Editing a helical minibinder against a bacterial cupin

The target, a bacterial cupin: MRKEGWGMTTEERSRLESLDAVLRSENVRKQIRPIVERIRAELARKKAALMTWESIPLTIFGSPLPAQIRSAWVFVLRAGADTGVERHPNSHQRMMSFEGSGEMRTGDPEQSQPNVLVSNPDAPMECRWISIPRNVWHRPVVGAEADWVVVSFHTVPAEELIEERPDIRTSDRTKQMRYLEQK

The starting binder, 72 residues long: SLEEAMRGMNPEEKVKFLQSAVTRAIAENKRRFKALGGGPSEEDRREYEAAQRALLAAYQALTRALKEVQRQ

Predicted complex (target, then binder):
């Protein structure tokens, strides 16, 4: 079976299309917008922070999500932010550009691949979505023009999601934290 | 460059120009993405990365132009 150059299977593309259809629903978007505004206001108060986030109750989606999806999140990344490399040892991340634009660099940090994501609804899936398997390093980089709002889906419950980053104390070690514990 | 092409345009003219530029950049991105296929050459990868940067630049320029219109 020929891949479409996205580096994923036909099954994974179908999963992203299902998630996209849910996020295109005006009812769902109306419920996400207040969350975005709340965390945008939080980020404005946290002037030293490069980003902030909130989990999304899965109940707002109203329709069945792919069975693997166990949590959803909104992140707002400040214009000009480069939040560094991270990976998720316990989750496969599927992320879409909800508002604004950015670059999600993936793979080996020394030879990462750029992945530009925009929020134009007419853009094809590969310009709006990225699928990031477990343990794949990724690094969001935001242009100076506007904050970047992303919606991500994960394969573990929100309270179990782990972020792993290089340990600043030693270059050959990493540190793991839970997102809910960071606030 | 987009800046050269827009020299002399008012904000509304810039928005129309940049909407077209984003549409063209999306089409080019789609073409280069398909060209990657299952075994892309180094040149295919470089061309895709260039298309991605062009799309991002056009989208960011459109964001700026829309803000200029809102301020008027």
């Amino acid at each position: 079976m020929r891949k479409e150059g996205w580096g994923m299977t036909t099954e994974e593309r179908s999963r992203l299309e299902s998630l996209d259809a849910v996020l295109r629903s005006e009812n769902v978007r109306k419920q996400i917008r207040p969350i975005v505004e709340r965390i945008r206001a939080e980020l404005a108060r946290k002037k030293a922070a490069l980003m902030t986030w909130e989990s999304i109750p899965l109940t707002i989606f109203g329709s069945p999500l792919p069975a693997q999806i166990r949590s959803a999140w909104v992140f707002v990344l400040r214009a000009g932010a480069d939040t560094g490399v991270e990976r998720h040892p316990n989750s496969h991340q599927r992320m879409m550009s909800f508002e604004g634009s950015g670059e999600m660099r993936t793979g080996d940090p020394e030879q990462s691949q750029p992945n530009v994501l925009v929020s134009n609804p007419d853009a094809p899936m590969e310009c709006r979505w990225i699928s990031i398997p477990r343990n794949v390093w990724h690094r969001p980089v935001v242009g100076a023009e506007a904050d970047w709002v992303v919606v991500s889906f994960h394969t573990v419950p929100a309270e179990e999601l782990i972020e792993e980053r290089p340990d600043i104390r030693t270059s050959d070690r990493t540190k793991q934290m839970r997102y809910l514990e960071q606030k | 460059s987009l800046e050269e092409a827009m020299r002399g345009m008012n904000p509304e003219e810039k928005v129309k120009f940049l909407q077209s530029a984003v549409t063209r950049a999306i089409a080019e991105n789609k073409r280069r993405f398909k060209a990657l296929g299952g075994g892309p050459s180094e040149e295919d990868r470089r061309e895709y990365e260039a298309a991605q940067r062009a799309l991002l630049a056009a989208y960011q320029a459109l964001t700026r132009a829309l803000k200029e219109v809102q301020r008027q």

The binder's second and third helices lie against a site that includes the target's Pro114 to Val116 strand, its Glu126 and Cys127 helix, and loops bearing Ser101, Val118, Pro124 and Glu145. Residues numbered 100 or above belong to the target, as do Gly5 and Trp6; the others discussed belong to the binder. All structures and binding effects here are computed estimates that experiments would have to confirm. Each step edits the reference, the best design so far, and is compared with it.

Step 1. In the starting design, Phe33 rests on Gly5, Trp6 and Glu126, Gln52 on Val116, and Gln60 on Glu145. What does Phe33Gln/Gln52His/Gln60Arg do? It scores far below the reference, with no reliable placement on the target. An aromatic contact is removed while both glutamines change shape, so no single edit can be blamed.

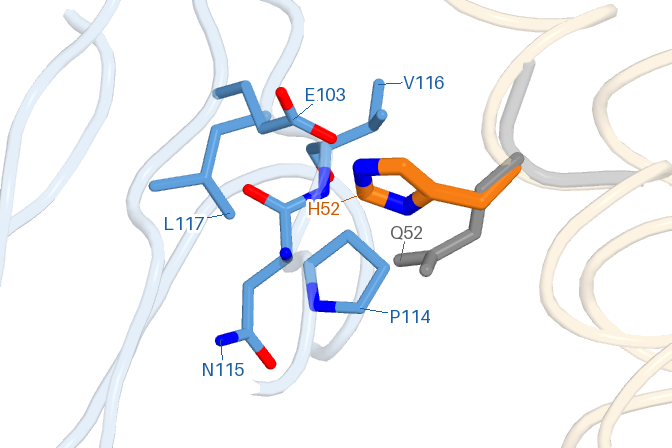
Gln52His overlaid on the reference pose near target Pro114 to Leu117, with the old side chain gray, the new one orange and target residues blue. Here and below, any dashes link polar atoms that lie close in one sampled model; the text follows the consensus of the predictions, so the two can differ.

Step 2. Gln52 and Leu56, one helical turn apart, both touch Val116. How does Gln52Tyr/Leu56Tyr fare? The pair is predicted to be very damaging, and the binder's position becomes uncertain. Two large rings may be more than this stretch of strand can accommodate.

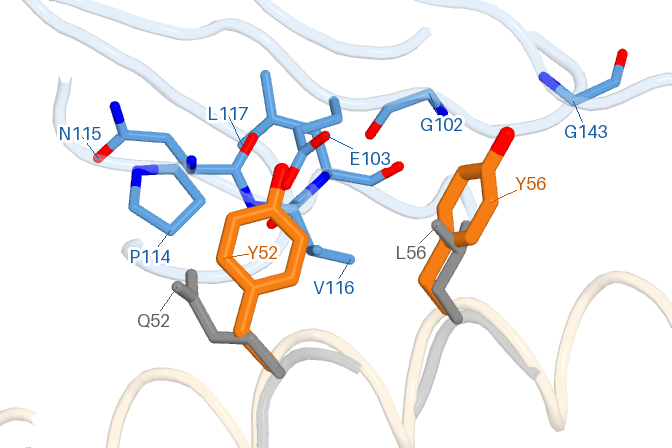
Gln52Tyr/Leu56Tyr overlaid on the reference pose near target Gly102, Val116 and Gly143.

Step 3. Ile26 lies against Asn120, Ala123 and Pro124, while Gln52 meets Val116. What follows from Ile26Tyr/Gln52Leu? The variant scores far below the reference and yields no trustworthy complex. Tyrosine could crowd the loop, or leucine could lack a useful polar group; the two effects cannot be separated.

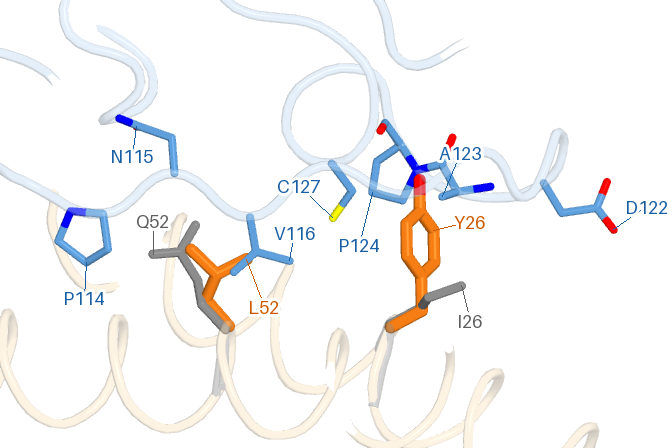
Ile26Tyr/Gln52Leu overlaid on the reference pose near target Val116, Ala123 and Pro124.

Step 4. Tyr59 covers Gly100, Ser101 and Val118. What is the effect of Tyr59Ser? It is predicted to be advantageous and becomes the reference. Ser59 only grazes Ser101 and Val118, but neighboring Gln60 gains a hydrogen bond to Ser101. Removing the ring plausibly lets the helix settle against this loop.

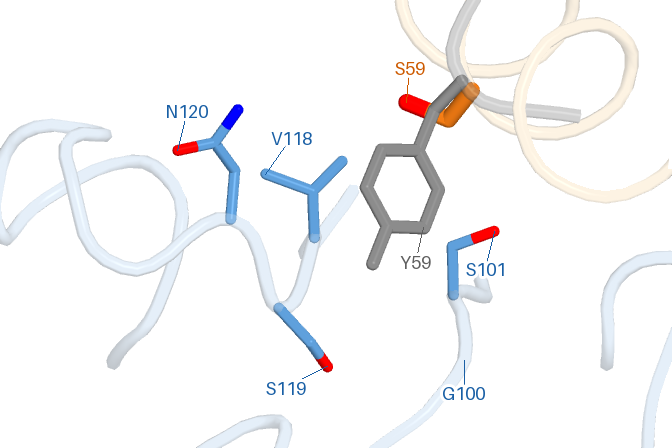
Tyr59Ser beside target Gly100, Ser101 and Val118.

Step 5. Gln52 sits on Val116. How does Gln52Met, similar in length but nonpolar, compare? It scores far below the reference. Met52 touches Pro114, Asn115 and Val116, yet Gln60 loses its bond to Ser101, and Arg53 comes close to the like-charged Arg105. Methionine cannot replace an amide's hydrogen bonding, which may help align the helix along the strand.

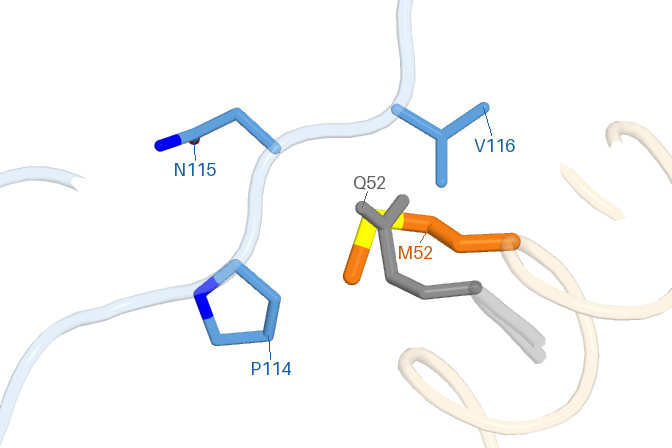
Gln52Met beside target Pro114, Asn115 and Val116.

Step 6. Leu56 contacts Ser101 and Val116. What happens with Leu56Phe? The edit is predicted to be tolerated, scoring about level with the reference, and is not kept. The binder shifts, and the ring reaches Gly102 and Gly143 as well as the old partners. These glycines seem to leave room for bulk without rewarding it.

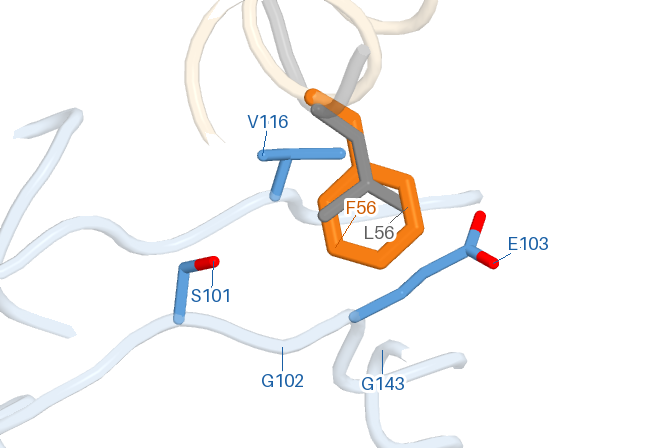
Leu56Phe among target Ser101, Gly102, Val116 and Gly143.

Step 7. Gln60 hydrogen-bonds to Ser101 and to the backbone of Ala144 and Glu145, and lies against Gly143 and Glu145. Where does Gln60Thr land? It scores far below the reference. In a shifted pose, Thr60 still bonds to Ser101 and touches Glu145, while Ser59 gains a bond to Ser101 and contact with Val118. The backbone bonds are gone, however, probably because threonine is too short to bridge both loops.

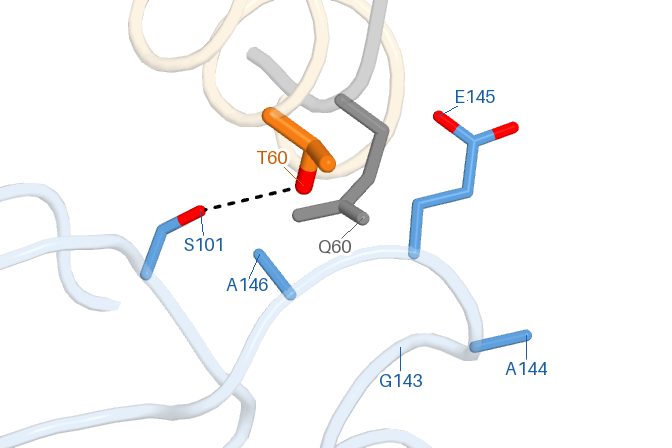
Gln60Thr near target Ser101 and Gly143 to Ala146.

Step 8. Leu55 nestles against Val116, Val118 and Cys127. What does Leu55Ala do? It is predicted to be severely damaging, leaving no dependable binding position. A methyl group likely cannot fill this hydrophobic patch, and since the edit stands alone, the loss traces to position 55.

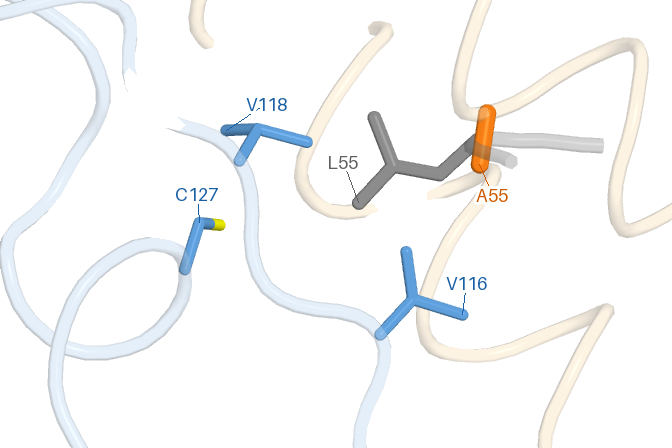
Leu55Ala facing target Val116, Val118 and Cys127.

Step 9. Ser20 has no lasting target contact, and Lys30 only brushes Glu126. How does Ser20Gly/Lys30Thr perform? It scores above the reference, and both edits are carried forward. Thr30 hydrogen-bonds to Glu126, Ser59 gains a bond to Ser101, and Gly20 makes no steady contact. A short hydroxyl side chain may engage the glutamate more consistently than a flexible lysine, though neither edit is tested alone.

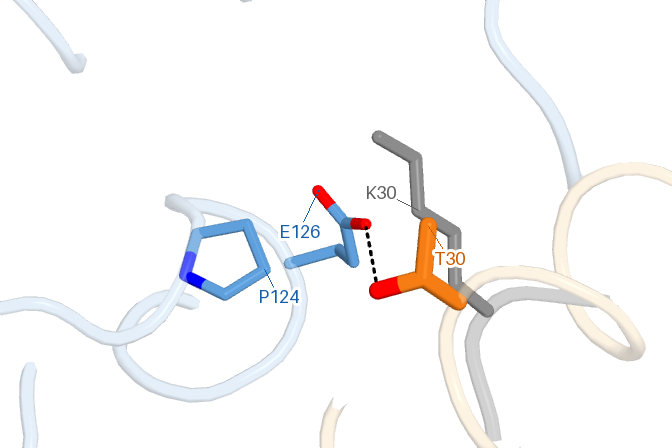
Lys30Thr near target Pro124 and Glu126.

Step 10. Gln52 now touches Asn115 and Val116 and hydrogen-bonds to their backbone, while Gln60 links Ser101 with the Glu145 loop. What comes of Gln52Leu/Gln60Arg? The result scores far below the reference, with no credible docked arrangement. Leucine's side chain cannot make those bonds, and arginine, though opposite in charge to Glu145, may fit poorly between the loops.

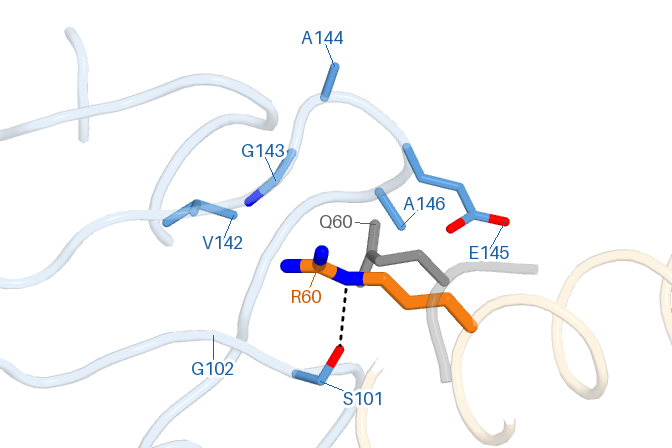
Gln60Arg near target Ser101 and Val142 to Ala146.

Step 11. Ile26 rests on Ala123 and Pro124, and Leu56 on Ser101 and Val116. What is the effect of Ile26Phe/Leu56Val? It is predicted to be very damaging, and the binder finds no clear placement. The ring may be too bulky at 26, or valine, shorter and less suited to helices, may weaken the packing at 56.

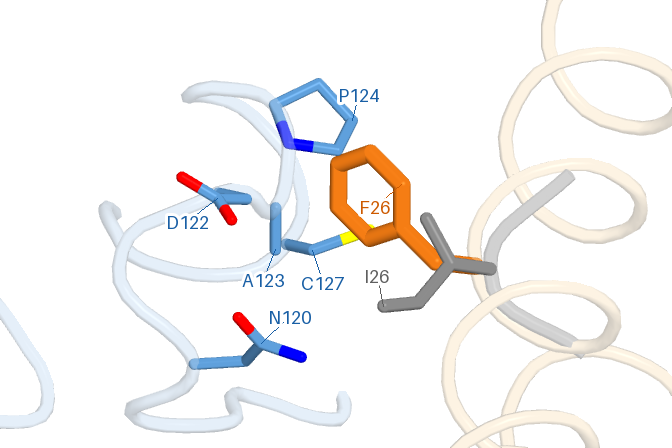
Ile26Phe overlaid on the reference pose near target Ala123, Pro124 and Cys127.

Step 12. Ile26 meets Ala123 and Pro124, Gln52 bonds to the strand backbone, and Leu55 covers Val116 and Val118. How does Ile26Phe/Gln52Asn/Leu55Ile fare? It scores far below the reference, and the modelled complex is unreliable. Each edit preserves chemical class but alters reach or branching, which suggests that shape matters at one or more of these positions.

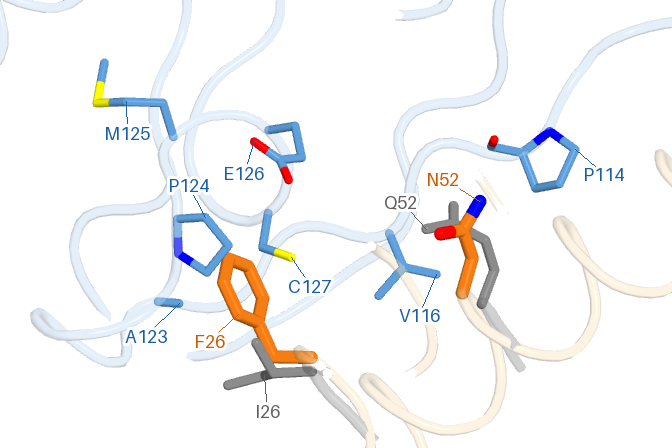
Ile26Phe and Gln52Asn overlaid on the reference pose near target Pro114, Val116 and Ala123 to Cys127.

Step 13. Ile26 contacts Ala123 and Pro124, and Arg64 forms a salt bridge with Glu145. What does Ile26Thr/Arg64Gln bring? The prediction is heavy damage. The binder moves, with Thr26 on Pro124 and Cys127 and Gln64 making no steady contact. Tyr48 engages Pro114 and Leu55 reaches Cys127, but Phe33 leaves Glu126 and Gln60 loses Ser101 and Gly143. The missing salt bridge is a plausible cause, though the more polar residue at 26 may contribute.

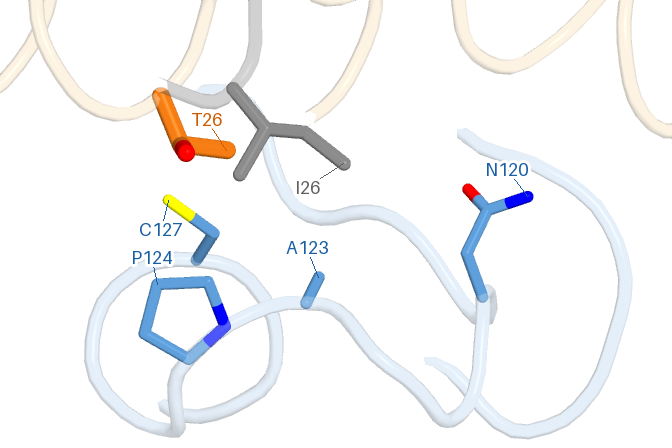
Ile26Thr near target Asn120, Ala123, Pro124 and Cys127.

Step 14. Thr30 bonds to Glu126, and Leu55 spans Val116 and Val118. How does Thr30Val/Leu55Val compare? It scores below the reference. Val30 touches Pro124 but has no hydroxyl for Glu126, and Val55 reaches only Val116. Gln52 trades its backbone bond to Asn115 for one to Pro114, and Ser59 loses its bond to Ser101. The reduced reach at 55 echoes step 8, although either edit could be responsible.

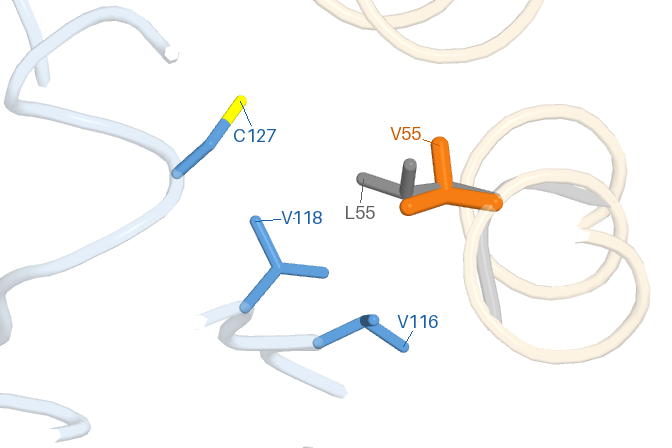
Leu55Val facing target Val116, Val118 and Cys127.

Step 15. Tyr48 skims Pro114, and Gln52 bonds to the backbone of Asn115 and Val116. What happens with Tyr48Asn/Gln52Asn? The variant scores far below the reference. The binder repositions: Asn48 and Pro40 meet Trp6, and Asn52 touches Val116 without the backbone bonds. Ile26 leaves Pro124, Thr30 loses its bond to Glu126, and Leu55 leaves Val116. The shorter side chains probably fail to hold the helix in register with the strand.

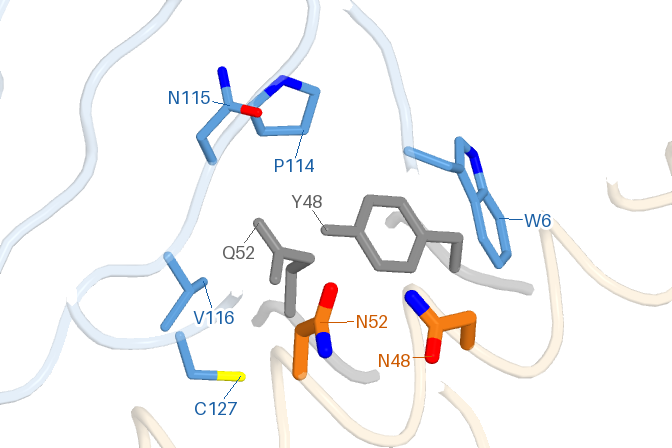
Tyr48Asn/Gln52Asn near target Trp6, Pro114 to Val116 and Cys127.

Step 16. Gln19 and Thr23 have no persistent target contacts, while Phe33 lies on Trp6 and Glu126. What does Gln19Arg/Thr23Asp/Phe33Ile do? It is predicted to be advantageous, and all three edits are kept. Arg19 and Asp23 make no steady target contact, and Ile33 retains only Glu126. Tyr48 now lies against Gln113 and Pro114 and bonds to the Pro114 backbone, while the Ile26–Ala123 and Leu56–Ser101 contacts and the Gln52–Asn115 bond disappear. A smaller residue at 33 may permit this reseating, or Arg19 and Asp23 may stabilize their helix by pairing; the contacts do not settle which.

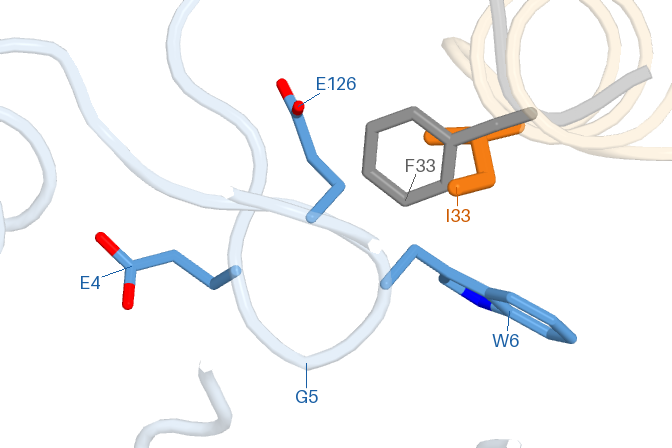
Phe33Ile near target Glu4, Gly5, Trp6 and Glu126.

The best design carries Gln19Arg/Ser20Gly/Thr23Asp/Lys30Thr/Phe33Ile/Tyr59Ser. It scores far above the start and has a confidently predicted interface.

Its sequence: SLEEAMRGMNPEEKVKFLRGAVDRAIAENTRRIKALGGGPSEEDRREYEAAQRALLAASQALTRALKEVQRQ

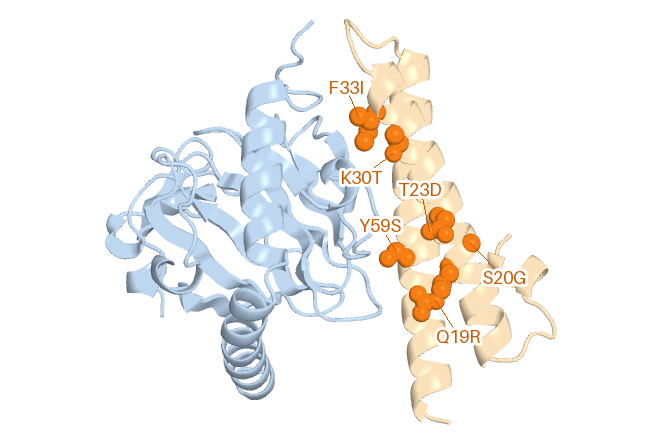
The final complex, with the target pale blue, the binder pale orange and side chains that differ from the start shown as orange spheres.

The predictions favor an interface carried mainly by the binder's third helix. Single edits support glutamine at 52 to hydrogen-bond with the strand backbone, leucine at 55 to cover Val116 and Val118, a small polar serine at 59 beside Ser101, and glutamine at 60 to bridge Ser101 and the Glu145 loop. Position 56 accepts leucine or phenylalanine against Val116. In the final model, Tyr48 and Glu49 rest on Pro114, while Thr63, Arg64 and Lys67 gather around Glu145, the latter two supplying positive charge for salt bridges.

On the second helix, Ile26 meets Pro124, Asn29 meets Cys127 and Ile33 meets Glu126. The case for isoleucine at 26 and 33 and threonine at 30 is less certain, because those positions change only alongside others. The predictions argue against tyrosine at 59, shortening 55 or 60, and replacing the amide at 52, and more tentatively against aromatic rings at 26 or losing the charge at 64.